# Mutating an antibody against an Actinomyces glutaredoxin domain-containing protein

The target is a glutaredoxin domain-containing protein from Actinomyces: MMGTHDHRTPWLDVYTLPSCPQCEQTLHHIDHIGARHRARPLADHPDAQALAAEHHVSSAPVVVAMSPVGLVAGVWGGHRPDLIRAHLEAFSDVPSVWDETEEAAS

The starting antibody Fv, numbered sequentially along each chain: VH: QVQLQESGPGLVAPSQSLSITCTVSGFSLTSYDVNWVRQPPGKGLEWLGMITYGGKTYYNSALKSRLSISKDNSKSQVFLKMNSLHTDDTARYYCARATKLIMDYWGQGTTVTVSS VL: DIVLTQSPASLSASVGETVTITCRASGNIYDELAWYQQKQGKSPQLLVYYADRLLDGVPSRFSGSGSGTQYSLKINSLQPDDFGSYYCQHSYNTPYTFGGGTKLEIK

Predicted structure:
């Protein structure tokens, strides 16, 4: 079957700088709203640096929002809890992805 | 059912330290953050700080040098300590659970009076 | 730190009236705003989260709105049980500051 099947959850790749308050707040926020994510140093990732340049991102963290099938769905900079929420909700009309209530989980 | 209950000393002298215990039930401290909030008599709410499910702490910027938050997950207890008390620290002190950073369950609060 | 400025500090209104309480943030908080009700002698209770989402069980005469730096809580058809104080609070970044509060007295 094509393309729809490996993961059914979106995620966030969060590219950070040292001593970055907005990075800390972003990762704190992501952890506590239950979003699947990976945190990585921006300096070690030329592909993320290139995406940031392409999207005119000038502040850390550089966040790359990933669709459930692994396509880039958004790129932004800074602490943007609104964009994080919008990304997750774009795929959230299937609540069983996060093991909701017992009613929802069956 | 989710419950939080604060227990503190009632009356404390200026320059001494305040210790308050928040005992929780109906949820695990390894899964939820706990916040501390105070309210001086007749005044508004003031956020003091939080401890995350993972044990990281954040504090009110103005009070940071005097505050310490810790917890014991196995005893279902969160602790607030405030040093160098002033009479302005007289308030009702609350602990509150957060779900996705939103304080959805609050304790009843405990009143602490700082007076000679 | 984000400062939240609530207005008015107090108001009186009659049963059945509509009132609006405002909360202004000193910087963009991206809808990370909650509203709490506190009746005298009681703990605060959550009403609204993410600026405009009503907690289950809260009467639909309450509504939140706003974006960016400007947010409001509206109470339609005011009831006697709505007496008390109202606080906004942001969860955009630490510290999670509260507004100064609004005391609502019902005539």
């Amino acid at each position: 079957m094509m393309g729809t099947h490996d993961h059914r959850t979106p995620w966030l790749d969060v590219y950070t700088l040292p001593s970055c308050p907005q990075c800390e707040q972003t990762l704190h926020h992501i952890d506590h709203i239950g979003a699947r994510h990976r945190a990585r140093p921006l300096a070690d990732h030329p592909d993320a640096q290139a995406l940031a340049a392409e999207h005119h991102v000038s502040s850390a963290p550089v966040v790359v929002a990933m669709s459930p099938v692994g396509l880039v769905a958004g790129v932004w900079g800074g602490h943007r809890p609104d964009l994080i929420r919008a990304h997750l909700e774009a795929f959230s009309d299937v609540p069983s992805v996060w093991d909701e209530t017992e009613e929802a989980a069956s | 059912q989710v419950q939080l209950q604060e227990s503190g000393p009632g009356l404390v002298a200026p320059s001494q330290s305040l210790s308050i215990t928040c005992t929780v039930s109906g949820f695990s401290l390894t899964s939820y953050d706990v916040n501390w909030v105070r309210q001086p008599p007749g005044k508004g709410l003031e956020w003091l700080g939080m401890i995350t499910y993972g044990g990281k702490t954040y504090y009110n910027s103005a009070l940071k040098s005097r505050l310490s938050i810790s917890k014991d997950n196995s005893k279902s207890q969160v602790f607030l300590k405030m040093n160098s008390l002033h009479t302005d620290d007289t308030a009702r002190y609350y602990c509150a659970r957060a779900t996705k950073l939103i304080m959805d369950y609050w304790g009843q609060g405990t009143t602490v009076t700082v007076s000679s | 730190d984000i400062v939240l400025t609530q207005s008015p500090a107090s108001l009186s209104a009659s049963v059945g009236e509509t009132v609006t309480i405002t909360c202004r943030a000193s910087g963009n908080i991206y809808d990370e705003l909650a509203w709490y009700q506190q009746k005298q002698g009681k703990s605060p209770q959550l009403l609204v989260y993410y600026a405009d989402r009503l907690l289950d069980g809260v009467p639909s005469r309450f509504s939140g709105s706003g974006s960016g730096t400007q947010y409001s809580l509206k109470i339609n058809s005011l009831q006697p049980d709505d007496f008390g104080s109202y606080y906004c609070q942001h969860s955009y970044n630490t510290p999670y500051t509260f507004g100064g509060g609004t005391k609502l007295e019902i005539k």

All structures and binding effects here are computed predictions, not experimental findings.

## Round 1: heavy Tyr53 to Arg, light Arg53 to Phe, light Tyr92 to His

How does the starting design, our first template, take these mutations?

Result: The variant is a poorer predicted binder and docks differently. Heavy Tyr53 and light Tyr92 give up target His32, His79 and Pro81. Light position 53 leaves target Glu89 for Trp11, Arg36 and Arg38. No single mutation can be blamed.

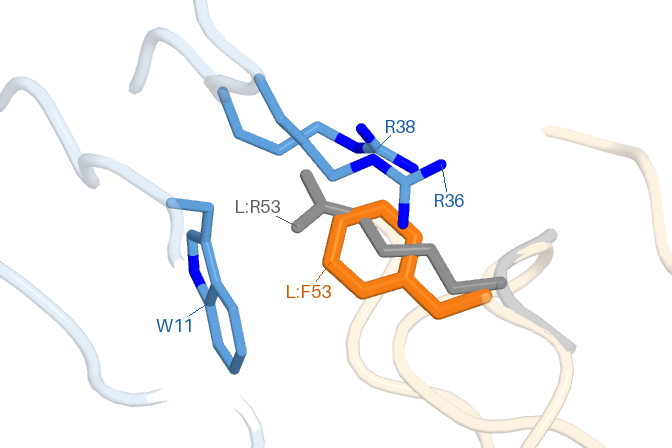
Light Arg53 to Phe by target Trp11, Arg36 and Arg38, overlaid on the new pose (old side chain gray, new orange, target blue). Only one of the repeated predictions is pictured each time, with dashes for its possible hydrogen bonds; a bond that most other predictions lack is treated as absent in the text.

## Round 2: heavy Asp33 to Asn

What happens when this acid becomes an amide?

Result: Predicted binding is much poorer, with no reliable pose. Heavy Asp33 hydrogen-bonds to target His32 in the template. Asparagine is similar in size, so the charge or the extra acceptor oxygen probably matters.

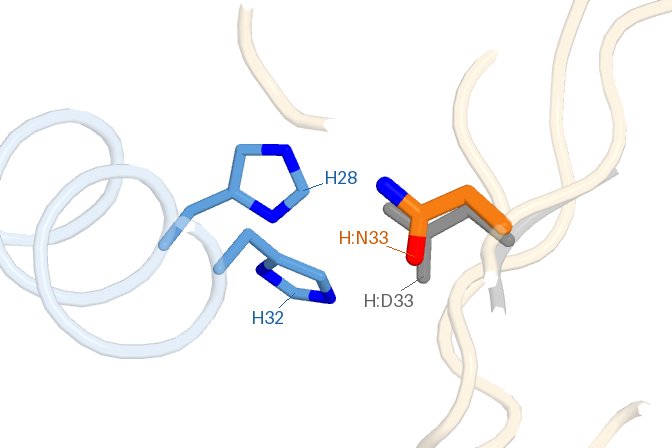
Heavy Asp33 to Asn, overlaid on the earlier pose near target His28 and His32.

## Round 3: heavy Leu101 to Tyr, light Tyr30 to Ile, light Tyr96 to Gly

What comes of changing these loops together?

Result: This is a far poorer predicted binder, and its placement is uncertain. In the template, heavy Leu101 rests on target His28, His29 and His32, light Tyr30 covers Arg80 through Asp82, and light Tyr96 hydrogen-bonds to His28. Disturbing any of these could be responsible.

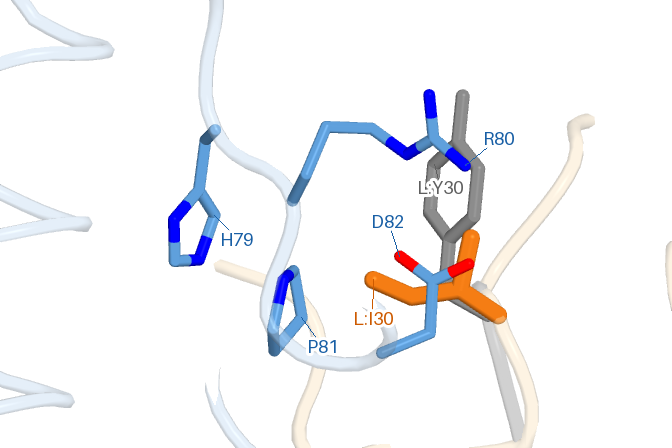
Light Tyr30 to Ile, overlaid on the earlier pose near target His79, Arg80, Pro81 and Asp82.

## Round 4: heavy Tyr58 to Ser

Can a smaller hydroxyl side chain stand in?

Result: Serine makes a much poorer predicted binder, without a dependable pose. Heavy Tyr58 hydrogen-bonds to target Glu24 and lies against His28. Serine likely lacks the reach for either job.

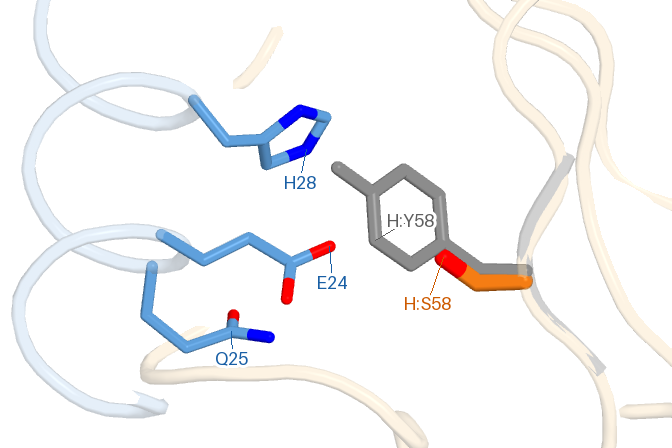
Heavy Tyr58 to Ser, overlaid on the earlier pose near target Glu24, Gln25 and His28.

## Round 5: light Thr94 to Phe

How does a ring fare at this polar position?

Result: The variant is a better predicted binder and becomes the template. Light Thr94 hydrogen-bonded to target Gln25, whereas phenylalanine packs against Gln25 and His28. Light Tyr96 also loses its hydrogen bond to target His28. Covering more of the helix apparently outweighs the lost bonds.

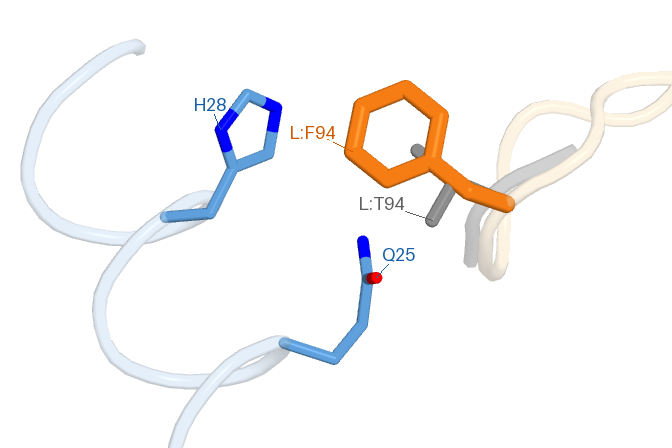
Light Thr94 to Phe beside target Gln25 and His28.

## Round 6: heavy Ile102 to Val

Does one carbon matter here?

Result: Valine gives a poorer predicted binder. It touches target Trp98, where isoleucine had no stable contact, and heavy Asp33 replaces heavy Thr52 in packing against target His32. These contacts do not explain the decline.

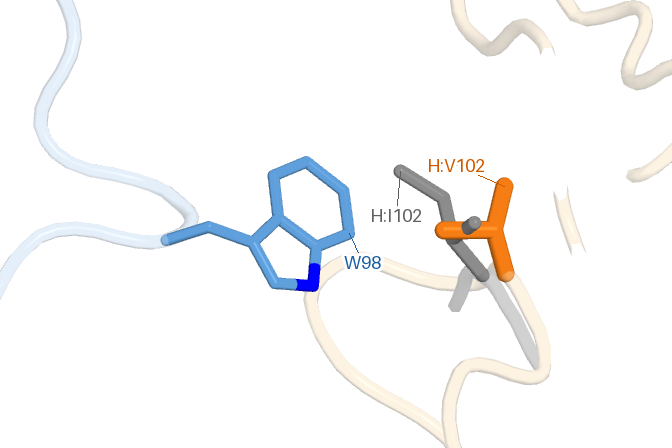
Heavy Ile102 to Val, overlaid on the new pose near target Trp98.

## Round 7: light Glu32 to Asp

What does shortening this acid do?

Result: Predicted binding is poorer. Aspartate keeps the salt bridge to target Arg85 and the contact with Pro81, but no longer reaches His29. Although light Tyr30 gains a backbone hydrogen bond to target Arg85, side-chain length seems to count for more.

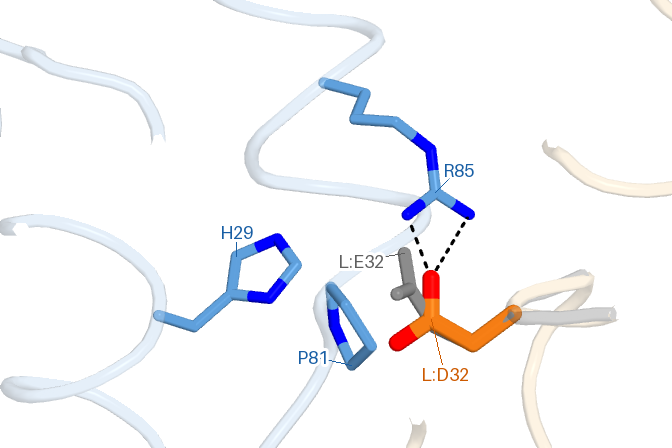
Light Glu32 to Asp, overlaid on the new pose near target His29, Pro81 and Arg85.

## Round 8: light Tyr96 to Ala

What if this ring is cut back to a methyl group?

Result: The alanine variant is a poorer predicted binder. Light Tyr96 only grazes target His28 in this template, and alanine makes no lasting contact. The ring may instead support neighboring binder loops.

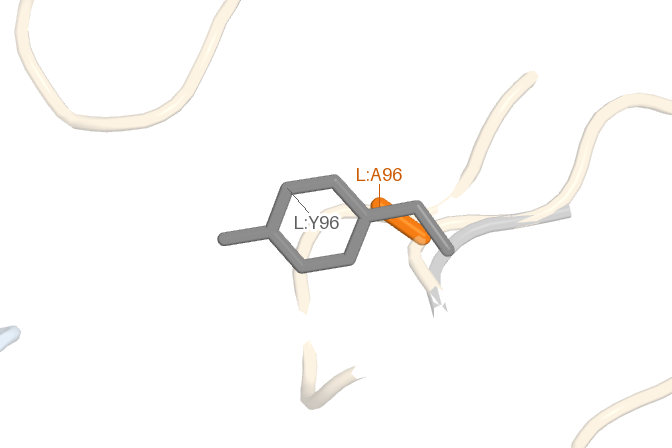
Light Tyr96 to Ala, overlaid on the new pose, with no target residue close enough to draw.

## Round 9: light Tyr92 to Thr

How does threonine compare with tyrosine?

Result: It makes a poorer predicted binder. Light Tyr92 packs against target His79 and Pro81 and hydrogen-bonds to Gln25 and His79. Threonine retains only its backbone bond to His79, suggesting that this patch favors a broad ring.

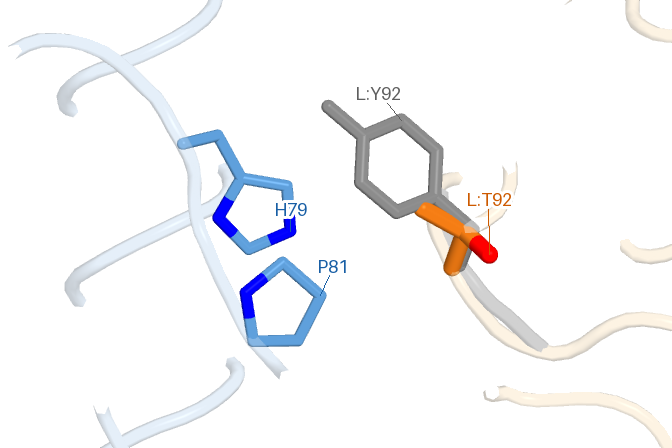
Light Tyr92 to Thr, overlaid on the new pose near target His79 and Pro81.

## Round 10: light Arg53 to His

What follows from swapping arginine for a mostly neutral ring?

Result: The outcome is a poorer predicted binder. Light Arg53 forms a salt bridge with target Glu89 but sits near the like-charged Arg85. Histidine merely brushes Glu89, so easing the repulsion apparently does not repay the lost bridge.

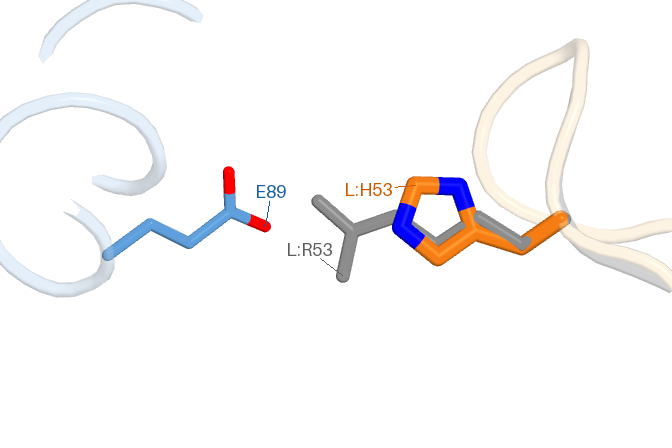
Light Arg53 to His, overlaid on the new pose near target Glu89.

## Round 11: heavy Leu101 to Thr, light Tyr30 to Lys, light Tyr92 to Asn

How do more polar side chains fare here?

Result: The design is a far poorer predicted binder, with no trustworthy pose. The replaced residues covered the target's histidine-rich helix and its His79 to Asp82 stretch. Lost packing is a plausible cause, though the individual effects cannot be separated.

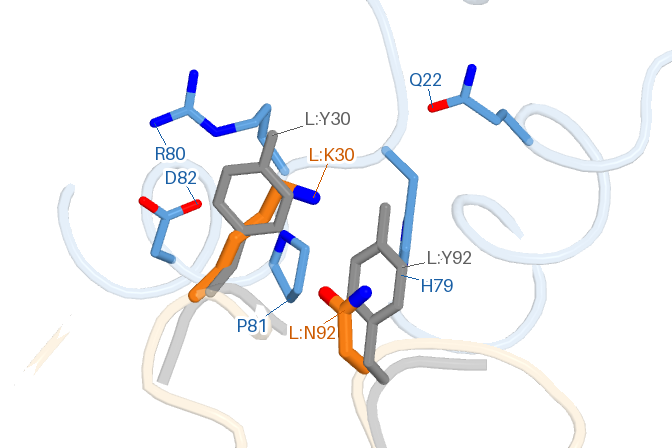
Light Tyr30 to Lys and light Tyr92 to Asn, with target Gln22, His79, Arg80, Pro81 and Asp82.

## Round 12: heavy Thr52 to Pro, heavy Tyr53 to Asn, light Tyr92 to Asp

What is the combined effect of these mutations?

Result: Predicted binding is much poorer, and the docking is unresolved. Heavy Thr52 and Tyr53 flank target His32 in the template, with Tyr53 also hydrogen-bonding to Asp31. The light Tyr92 ring leaves target His79 and Pro81 too, so several losses may contribute.

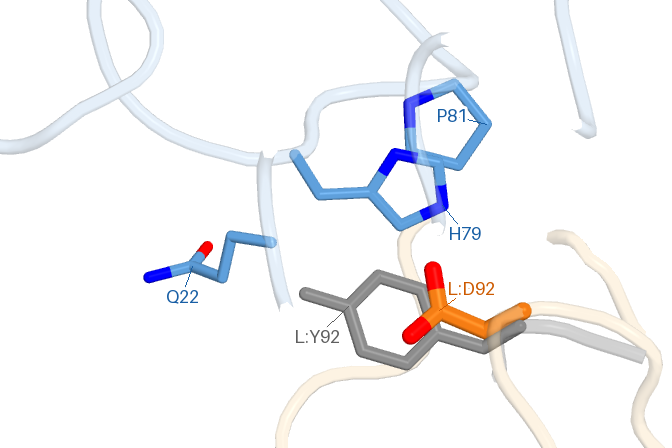
Light Tyr92 to Asp, overlaid on the earlier pose near target Gln22, His79 and Pro81.

## Round 13: heavy Thr99 to His, light Glu32 to Met, light Leu55 to Ala

How does one mutation at the interface combine with two outside it?

Result: Together they give a better predicted binder, which becomes the template. Light Met32 keeps glutamate's packing against target His29 and Pro81 but gives up the Arg85 salt bridge. The other mutated positions make no stable target contact before or after, and heavy Thr52 leaves target His32. The contacts neither explain the gain nor single out a mutation.

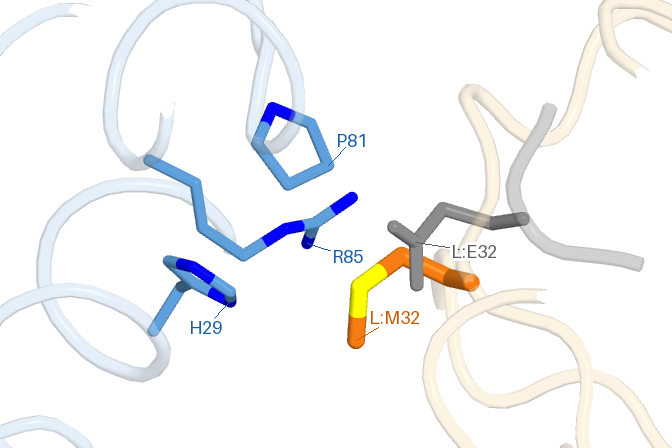
Light Glu32 to Met beside target His29, Pro81 and Arg85.

## Round 14: light Arg53 to Gly

What happens with no side chain at all?

Result: Glycine yields a better predicted binder and is carried forward. The salt bridge to target Glu89 and the repulsion from Arg85 both disappear. Elsewhere, heavy His99 and Lys100 gain hydrogen bonds to the backbone of target Trp98 and Val97, respectively, and light Tyr50 packs against Trp98.

Histidine also removed the charge, on an earlier template, without helping. Glycine may therefore work by making room for the target's C-terminal segment.

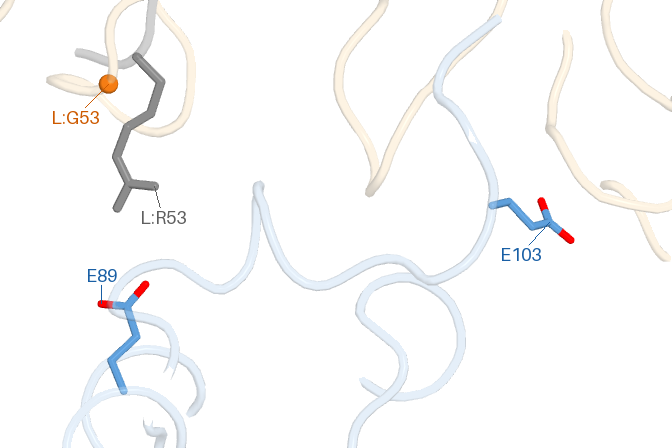
Light Arg53 to Gly with target Glu89 and Glu103.

## Round 15: heavy Arg97 to Met

Does a residue with no stable target contact matter?

Result: The mutant is a much poorer predicted binder. Methionine grazes target Ala104, heavy Tyr32 packs there, and heavy Leu101 gains target His28. However, the hydrogen bonds to target Val97 and Trp98 vanish, as does light Tyr50's contact with Trp98. Arginine may hold the heavy CDR3 loop in shape.

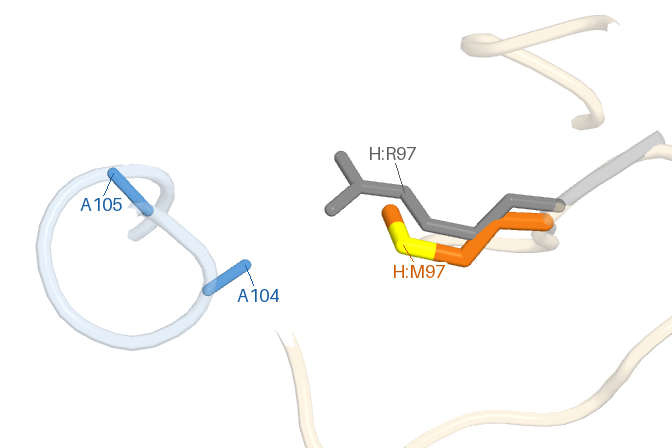
Heavy Arg97 to Met near target Ala104 and Ala105.

## Round 16: light Asn93 to Gln

What does a longer amide do?

Result: Glutamine is the poorer predicted binder of the pair. Both residues lie against target Gln25, and heavy Leu101 even gains contact with target His28. The contacts leave this result unexplained.

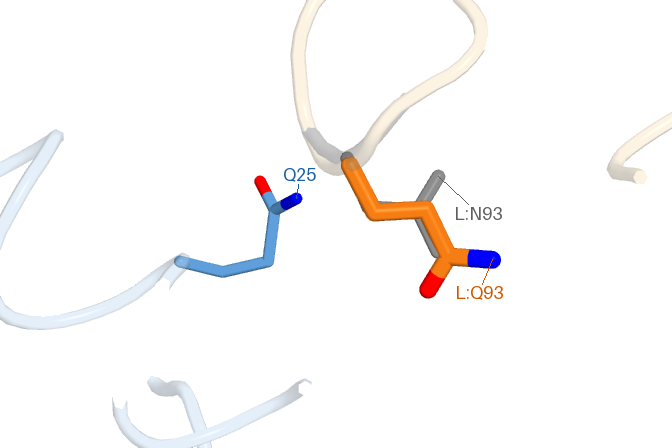
Light Asn93 to Gln beside target Gln25.

## Round 17: heavy His99 to Thr, light Met32 to Glu, light Tyr92 to Phe

What happens when two reversions accompany the removal of a hydroxyl?

Result: Predicted binding is far poorer, and the pose shifts. Light Glu32 regains the salt bridge to target Arg85 and hydrogen-bonds to His29. Light Phe92 still covers target His79 and Pro81 but lacks tyrosine's side-chain hydrogen bond. Heavy position 99 and light Tyr50 lose target Trp98, and heavy Lys100 loses its bond to Val97. Releasing that segment may outweigh the new polar contacts, though no mutation is isolated.

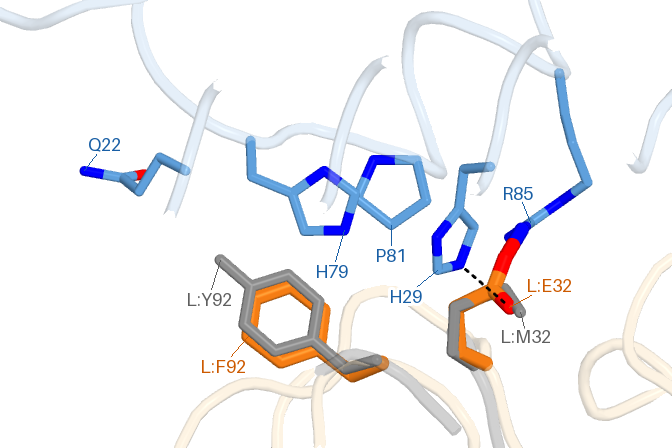
Light Tyr92 to Phe and light Met32 to Glu, with target Gln22, His29, His79, Pro81 and Arg85.

## Round 18: heavy Ile102 to Met

How does an unbranched side chain fare?

Result: Methionine produces a much poorer predicted binder. Heavy Ile102 packs against target Trp98 in this template, but methionine does not, and the hydrogen bonds to Val97 and Trp98 go too. Since valine also did worse earlier, isoleucine's combination of size and branching may matter.

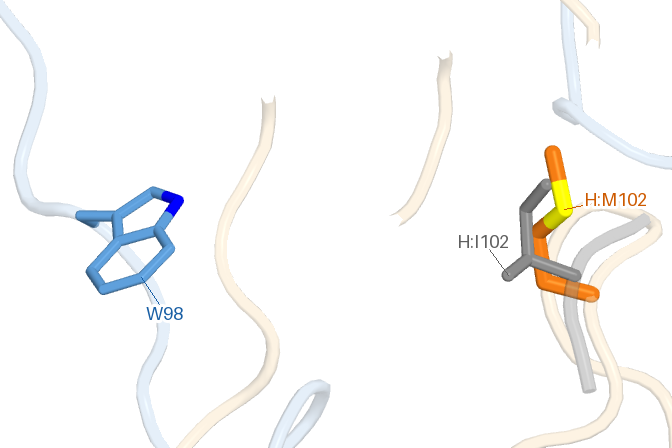
Heavy Ile102 to Met near target Trp98.

## The final design

The best design comes from round 14 and carries heavy His99 with light Met32, Gly53, Ala55 and Phe94. It is a far better predicted binder than the start, with a confidently modelled interface.

Its sequence: VH: QVQLQESGPGLVAPSQSLSITCTVSGFSLTSYDVNWVRQPPGKGLEWLGMITYGGKTYYNSALKSRLSISKDNSKSQVFLKMNSLHTDDTARYYCARAHKLIMDYWGQGTTVTVSS VL: DIVLTQSPASLSASVGETVTITCRASGNIYDMLAWYQQKQGKSPQLLVYYADGLADGVPSRFSGSGSGTQYSLKINSLQPDDFGSYYCQHSYNFPYTFGGGTKLEIK

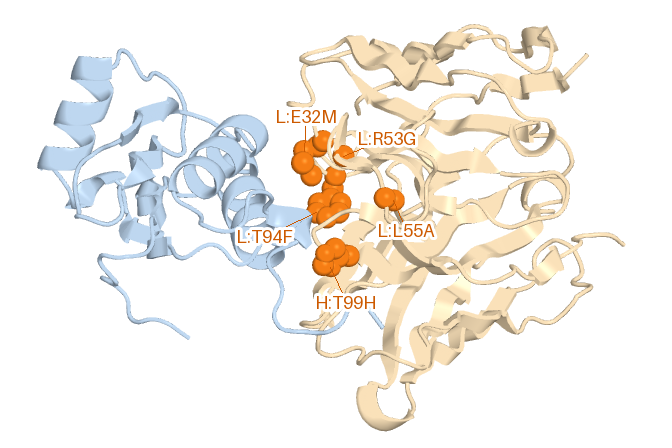
The final complex, with the target pale blue, the binder pale orange and the mutated side chains as orange spheres.

## What this target wants

Along the target helix from Gln25 to Ile33, the predictions favor an acid at heavy 33 facing His32 and a ring at light 94 over Gln25 and His28. They also favor keeping heavy Tyr58 and light Asn93 and Tyr96. Heavy Tyr53 and Leu101 pack here too, but were only mutated in combinations.

Around target Pro81, the predictions favor tyrosine at light 92 and a side chain at light 32 long enough to reach His29. Light Tyr30 covers this patch as well, though it was never tested alone.

At target Val97 and Trp98, the favored arrangement has heavy His99 and Lys100 bonding to the backbone, with heavy Ile102 and light Leu46, Tyr49 and Tyr50 surrounding the tryptophan. Glycine at light 53 and arginine at heavy 97 seem to help indirectly.

The predictions argue against shrinking interface tyrosines, neutralizing heavy Asp33, or trading the hold on target Trp98 for polar contacts elsewhere.